# A nanobody on the surface of a RING-type protein

The nanobody covers a patch of loops and helix on a RING-type domain-containing protein from Solanaceae, where cysteines lie among hydrophobic side chains and some polar and charged ones. All structures and changes in binding described here are computed predictions, unconfirmed by measurement.

Target sequence: MDFNFQLLTTVTTTATTIFIICGIKLRWFRPENRLPPPFTVDNDYNGDSFCAVCLNDVIGGENCRKLPKCGHVFHEECVDTWLQCNWTCPLCRRQVTNDLPKRQD

Starting nanobody: QVQLQESGGGTVQPGGSLKLSCSAAPETFSRLLSMGWFRQAPGQEREFVAGILMEFGFAYYADSVKGRFTISRDNAMNAVYLQMNSVKAEDTAVYYCAAVRALEDGGSRRPPRYWGQGTQVTVSS

The predicted pose of the binder on its target:
């Protein structure tokens, strides 16, 4: 098993945690590459939004992603972490796009 | 109706520790997407403290509490805990447990629908 030493500690913790939670379902193909790009929340949009994944408010300057089928909005990092293991909306569990192959199983 | 039950509030000295807990019925607990803690001091808006993504156990913290507070999940007790260490006077507030359930109406960008009644935490000498 051949690892990059400096990357091992950080990447192994995060990637290993995701890999262990997801099993071997993670693929090189990433659903977020097939979705509309993330958007930055305008400063006029102060504190009125909410990300259901992290339970934290969305404030101006933060990056968010709107899922195309259901329209639910989340912080980019929060929903992209979810999408590594699940090709569904965290809230309504609808498939995020019809164009992506379903995850194995 | 989802019922969240909080406990563990009280008075604590600066630099001390306190542990809050929040529980829900087992059938409710299994449907939660995320669960967490908010706080509100008098005259202030409610603010996020910590949250946990139930499926993966990823924890999220407000900057003001990072390194001092730890959120955790206990599946056996159907509970979520907030361990508060190195508390400061600015941590004085009513702490609310909150939850978001999956497969409910599409209230994206809306606050959590399910809240506990709140527990007072007072940091004083």
């Amino acid at each position: 098993m051949d690892f990059n030493f400096q990357l091992l500690t950080t990447v192994t913790t995060t990637a290993t945690t995701i890999f262990i939670i997801c099993g071997i379902k993670l693929r090189w193909f990433r659903p977020e590459n097939r979705l509309p790009p993330p958007f930055t929340v305008d400063n006029d949009y102060n504190g009125d939004s909410f990300c259901a994944v992290c339970l934290n408010d969305v404030i101006g300057g933060e990056n968010c992603r709107k899922l195309p089928k259901c329209g639910h909005v989340f912080h980019e990092e929060c929903v992209d972490t979810w999408l590594q293991c699940n090709w569904t909306c965290p809230l309504c569990r609808r498939q995020v796009t019809n164009d992506l192959p379903k995850r194995q199983d | 109706q989802v019922q969240l039950q909080e406990s563990g509030g009280g008075t604590v000295q600066p630099g001390g520790s306190l542990k809050l807990s929040c529980s829900a019925a087992p059938e409710t607990f299994s449907r939660l997407l995320s669960m967490g803690w908010f706080r509100q001091a008098p005259g202030q808006e409610r603010e996020f403290v910590a949250g946990i993504l139930m499926e993966f156990g990823f924890a999220y913290y407000a900057d003001s509490v990072k390194g001092r507070f730890t959120i955790s999940r206990d599946n056996a007790m159907n509970a979520v805990y907030l361990q508060m260490n190195s508390v400061k006077a600015e941590d004085t507030a009513v702490y609310y447990c909150a939850a978001v359930r999956a497969l409910e109406d599409g209230g994206s960008r809306r606050p959590p629908r399910y809240w506990g009644q709140g527990t007072q935490v007072t940091v004083s000498s």

Numbering is sequential along each chain, with no antibody scheme. Substitutions are always in the binder, and target residues are marked as such. Each design is compared with its parent, the best design so far.

## CDR1, its neighbours and the target's loops

L33 in CDR1 rests against target A52, W82, P90 and L91. What does L to R at position 33 do to target engagement?

Prediction: Probably weaker engagement. The pose shifts, and arginine hydrogen-bonds to the backbone of target L91 but leaves the other three partners. Lost hydrophobic contact and the nearby positive charge of target R93 are the likely costs.

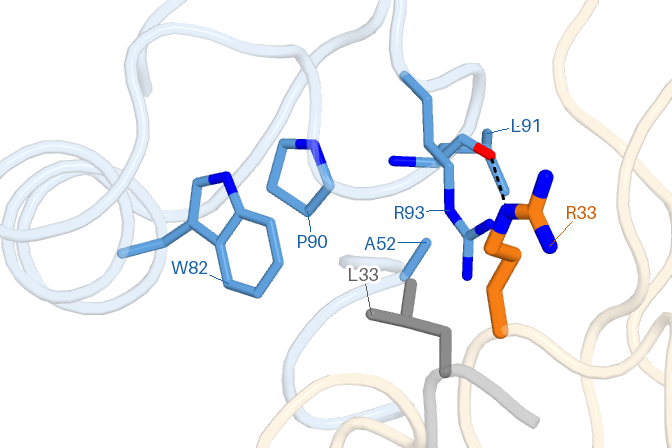
L to R at position 33, with the old side chain gray, the new one orange, and target A52, W82, P90, L91 and R93 blue. Each close-up shows one of several predicted models, with close polar atoms joined by dashes; the description keeps to bonds found in a majority of the models.

E55 in CDR2 lies against target W82. Does E to D at position 55 improve binding, or is it a liability?

Prediction: Neither; it's neutral, and the parent stays. Aspartate still reaches the tryptophan, so glutamate's extra length seems unnecessary.

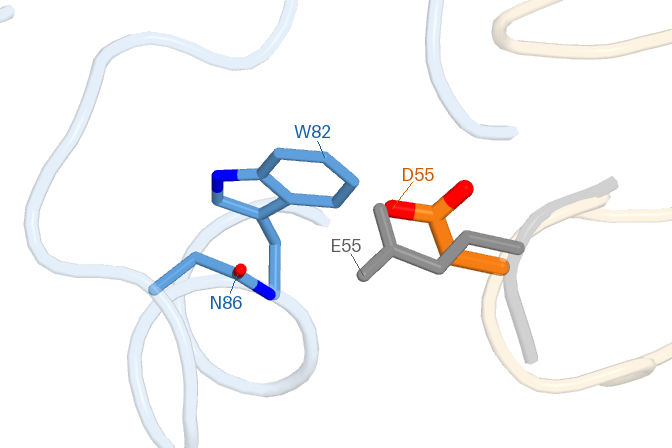
E to D at position 55, with target W82 and N86.

S34 in CDR1 hydrogen-bonds to the backbone of target A52 and V53 and touches target L55. Is a design with S to N at position 34 worse at binding than the parent?

Prediction: Yes, far worse. Asparagine keeps the same contacts, so these alone do not explain the drop. The pose shifts, however, perhaps to accommodate the larger side chain.

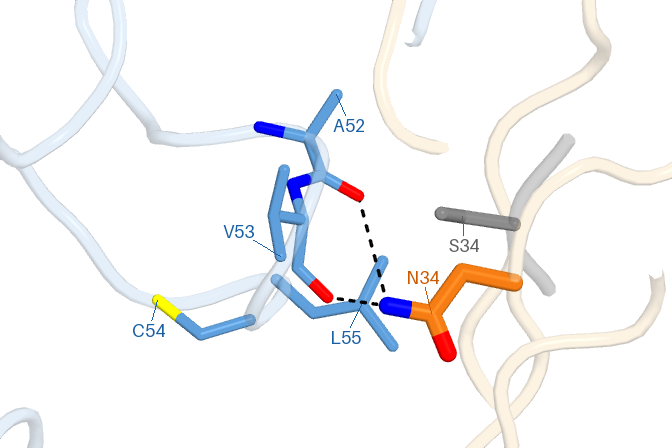
S to N at position 34, with target A52, V53, C54 and L55.

Suppose the same hydrogen-bonding serine is replaced by S to W at position 34. Which way does binding move?

Prediction: Sharply downward, most likely. No reliable pose emerges. Together with the asparagine result, this suggests room for only a small residue beside the target backbone.

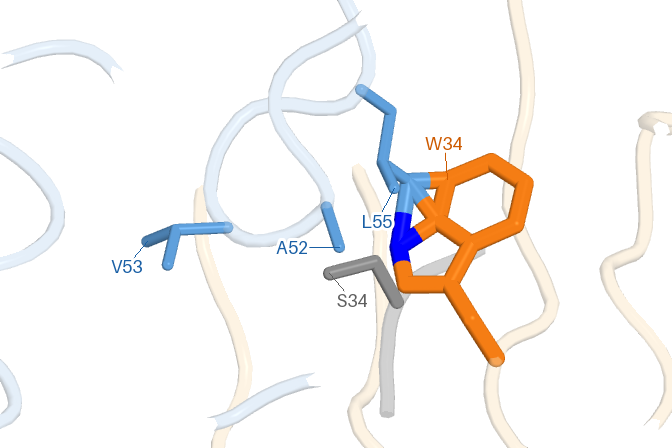
S to W at position 34, with target A52, V53 and L55.

G36 in CDR1 only grazes target L55. Does G to L at position 36 weaken or strengthen the association?

Prediction: It weakens it greatly. The binder cannot be placed with confidence, possibly because a side chain here intrudes on the space for target L55.

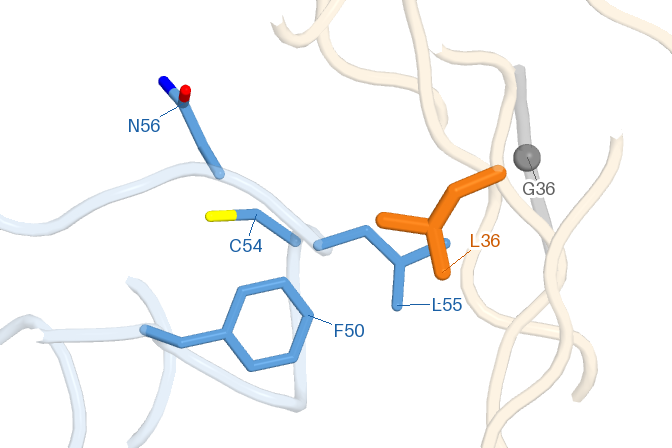
G to L at position 36, overlaid on the parent's pose, with target F50, C54, L55 and N56.

The next design pairs G to R at position 36, beside target L55, with R to S at position 109, where the CDR3 arginine hydrogen-bonds to target S49. What happens to engagement?

Prediction: Probably much weaker engagement. There is no dependable structure to inspect. Replacing the glycine is a plausible cause, but the two effects cannot be separated.

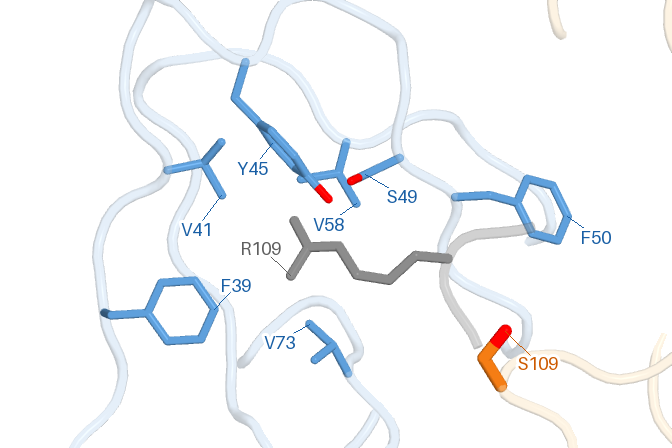
R to S at position 109, overlaid on the parent's pose, with target residues including Y45, S49 and F50.

V100 in CDR3 also contacts target L55. Is V to I at position 100 an improvement or a liability?

Prediction: It's a liability. Isoleucine keeps that contact and adds target F50 and A52, so the contacts offer no clear explanation. The extra bulk may crowd the site.

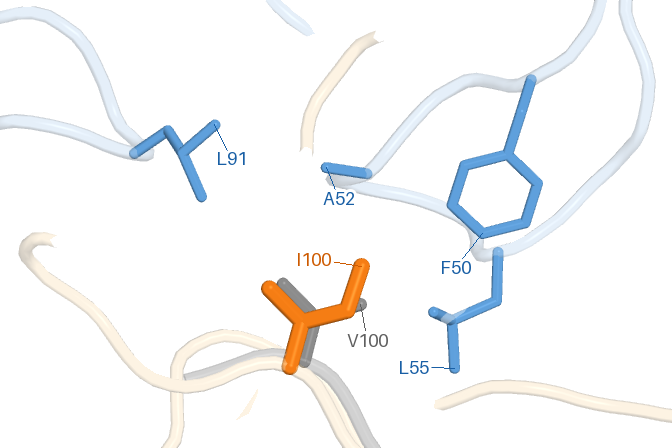
V to I at position 100, with target F50, A52, L55 and L91.

## The target's helix and adjoining loop

F56 in CDR2 leans on target W82 and C85 in the helix. Does F to Q at position 56 make a worse binder than the parent?

Prediction: No, an equivalent one, which is not kept. In a shifted pose, glutamine retains target W82 and loses target C85. New CDR3 contacts may offset the losses here and elsewhere.

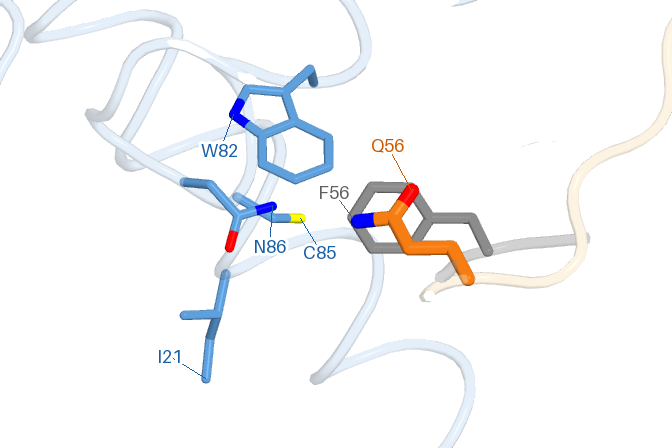
F to Q at position 56, with target I21, W82, C85 and N86.

Y60 in CDR2 covers target V53, C54 and C78. If the parent acquires Y to R at position 60, where does binding go?

Prediction: Probably nowhere, and tyrosine stays. Arginine loses target V53 but keeps both cysteines, adding a salt bridge to target E62 and a hydrogen bond to target H75. These polar gains plausibly compensate for the missing ring.

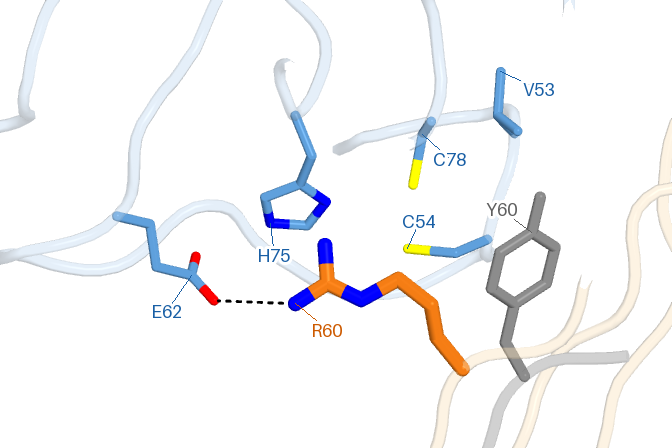
Y to R at position 60, with target V53, C54, E62, H75 and C78.

Binder G36 and P111 make only glancing contact with target L55 and F50, respectively. Do G to N at position 36 and P to V at position 111 together weaken or strengthen the association?

Prediction: They weaken it severely. No trustworthy pose results. Neither substitution is isolated, though every design replacing G36 fares this way, which suggests that glycine's size or flexibility matters.

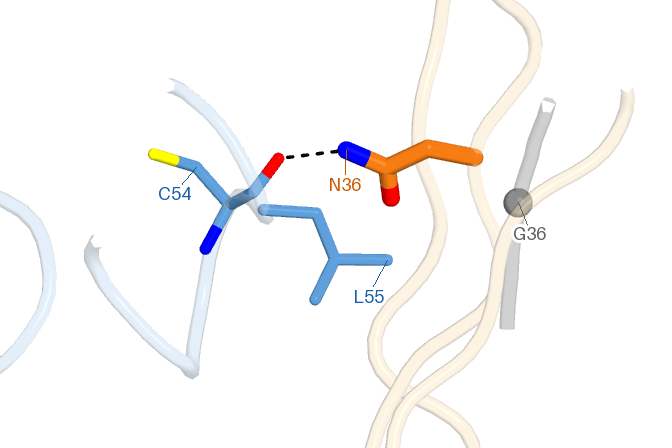
G to N at position 36, with target C54 and L55.

Return to the tyrosine over target V53, C54 and C78. What follows for engagement from Y to V at position 60?

Prediction: Probably weaker engagement. Valine reaches only target C54, the pose shifts, and binder S34 loses its hydrogen bond to target V53. Valine is likely too short to span this patch.

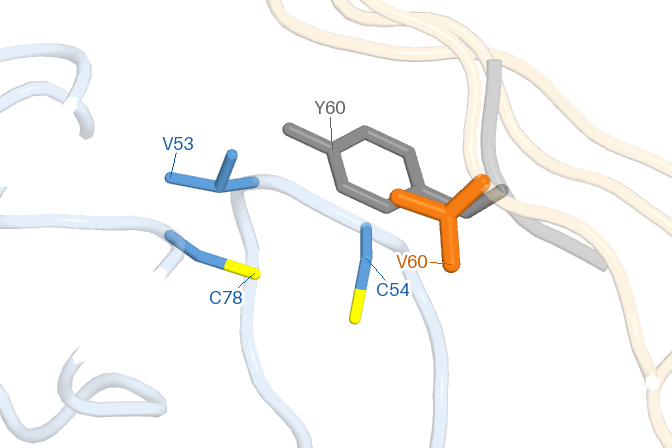
Y to V at position 60, with target V53, C54 and C78.

Y to H at position 60 puts a different ring in place of that same tyrosine. Does it help binding or hurt it?

Prediction: It hurts. Histidine also touches only target C54. Since arginine is tolerated, reach appears to matter more than aromatic character.

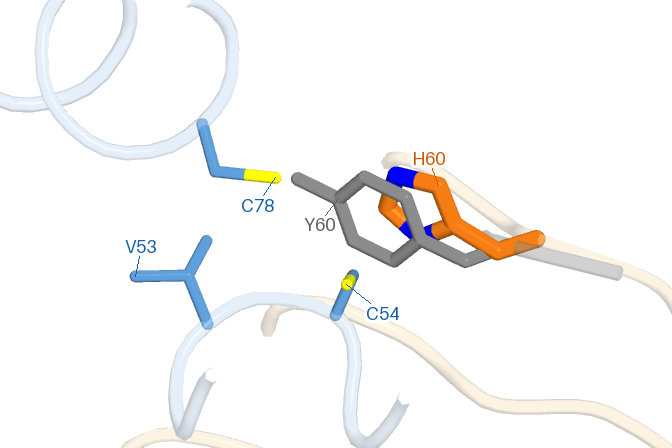
Y to H at position 60, with target V53, C54 and C78.

The parent still has F56 against target W82 and C85. Is a design with F to L at position 56 worse at binding?

Prediction: No, it is better, and it becomes the parent. Leucine keeps target C85 and gives up target W82, the reverse of glutamine. A compact hydrophobic side chain may suit this stretch of helix.

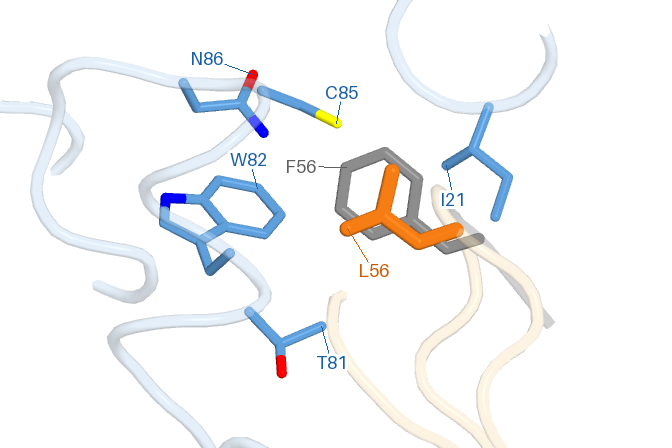
F to L at position 56, with target I21, T81, W82, C85 and N86.

Nearby in CDR2, F58 sits against target T81. With F to V at position 58 added, which direction does binding take?

Prediction: Upward, most likely, and the substitution is carried forward. Valine hardly reaches target T81, so contacts do not explain the gain. Removing a bulky ring may let CDR2 settle more easily.

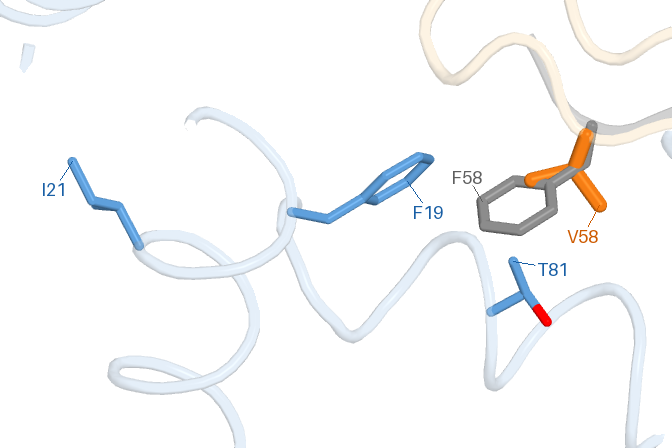
F to V at position 58, with target F19, I21 and T81.

## CDR3 and the surface around target L91

In CDR3, R110 brushes target F50 and P112 rests against it. Do R to P at position 110 and P to K at position 112 loosen or tighten the association?

Prediction: They tighten it, and both join the parent. P110 only skims target H72 and L91, as K112 does target F50. Elsewhere some contacts go, while binder V100 gains target A52, binder L103 settles against target L91, and binder G106 forms a backbone hydrogen bond with target C92. Moving the proline may reshape the loop, but neither substitution can be credited alone.

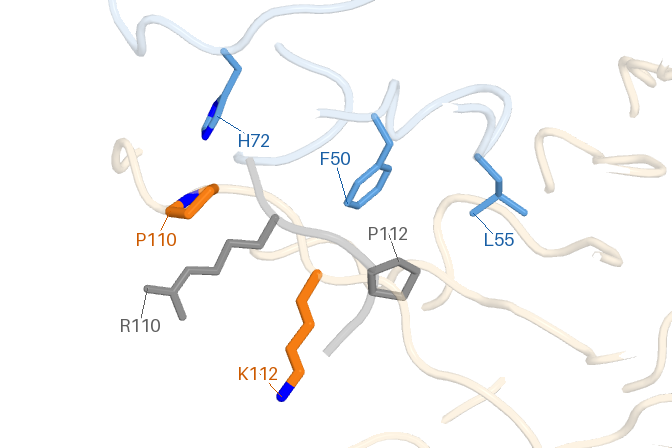
R to P at position 110 and P to K at position 112, with target F50, L55 and H72.

Given that backbone bond between binder G106 and target C92, how does G to S at position 106 affect engagement?

Prediction: Probably no change, so glycine stays. Serine keeps only faint contact with target C92, while binder E55 gains a salt bridge to target R93 that may help balance the loss.

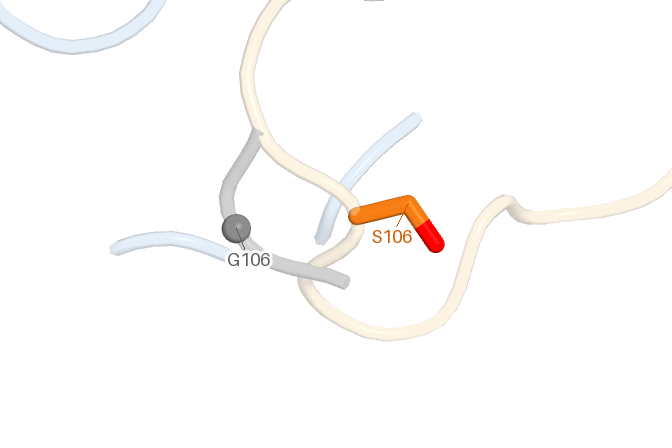
G to S at position 106, with the parent overlaid on the new pose.

Binder E104 shares a backbone hydrogen bond with target L91 and lies against target R93. Is E to P at position 104 a benefit or a liability?

Prediction: Neither, and it is not kept. Proline, which has no backbone NH, only grazes target L91 and C92, and the bond from binder G106 is also lost. The salt bridge between binder E55 and target R93 appears again and may compensate.

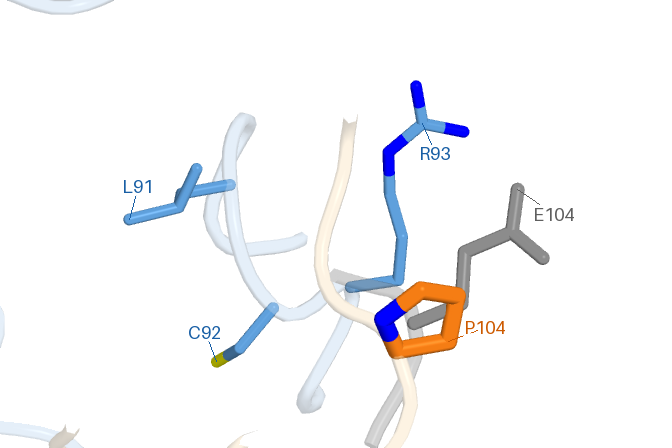
E to P at position 104, with target L91, C92 and R93.

Binder A102 lightly touches target P90, L91 and R93. Does A to T at position 102 leave binding worse than the parent's?

Prediction: No, it is equivalent, and alanine stays. Threonine makes the same light contacts, with some reshuffling elsewhere, suggesting that this side chain contributes little.

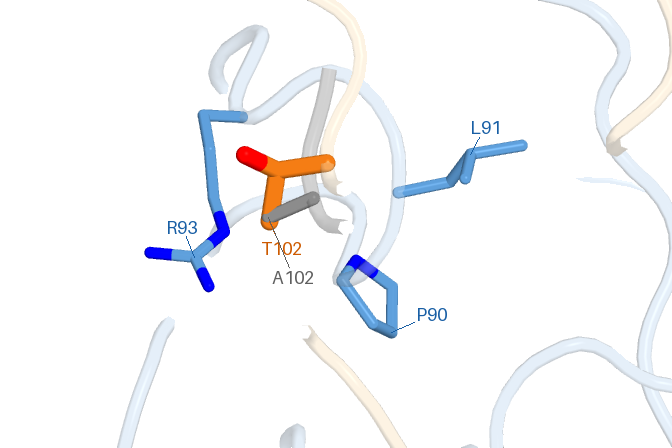
A to T at position 102, with target P90, L91 and R93.

Binder L33 now contacts target A52, W82 and P90, and binder Y60 still covers target V53, C54 and C78. With L to I at position 33 and Y to V at position 60, which way does binding move?

Prediction: Far downward, most likely. Isoleucine touches only target L91, valine has no stable contact, and binder S34 and G106 each lose a hydrogen bond. Both hydrophobic patches seem to loosen. Valine alone is unfavorable in an earlier parent, but isoleucine's share is unknown.

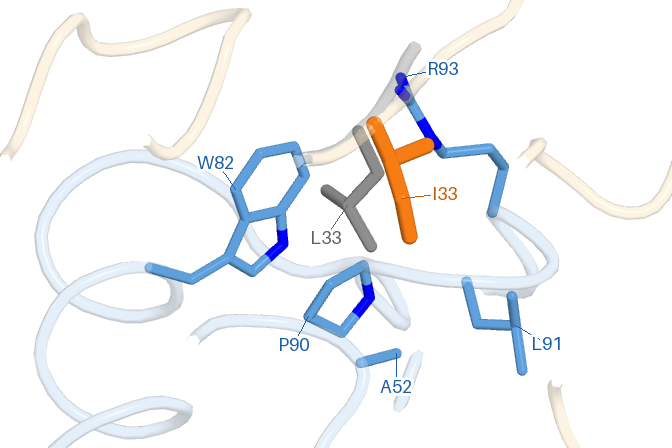
L to I at position 33, with target A52, W82, P90, L91 and R93.

## The whole interface

The best design combines F to L at position 56, F to V at position 58, R to P at position 110 and P to K at position 112. It is predicted to bind far better than the start, with a confidently modelled interface.

Final sequence: QVQLQESGGGTVQPGGSLKLSCSAAPETFSRLLSMGWFRQAPGQEREFVAGILMELGVAYYADSVKGRFTISRDNAMNAVYLQMNSVKAEDTAVYYCAAVRALEDGGSRPPKRYWGQGTQVTVSS

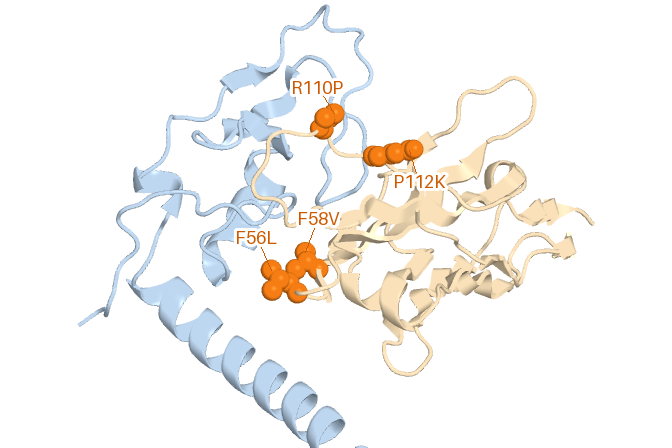
The final complex, with the target pale blue, the binder pale orange and the substituted side chains as orange spheres.

What does this target want? The predictions favor leucine at binder position 33 against target A52, W82 and P90, and a small serine at 34 bonding to the target backbone. Beside target L55, they favor glycine at 36 and valine at 100. Position 60 calls for reach, supplied by tyrosine or arginine. Along the helix, leucine at 56 and valine at 58 are preferred to phenylalanine. CDR3 does best with P110 and K112 together, its backbone bonding to target L91 and C92, and it tolerates the substitutions tried at 102, 104 and 106.

The predictions argue against arginine at 33 near target R93, added bulk at 34, 36 or 100, and shorter side chains at 60.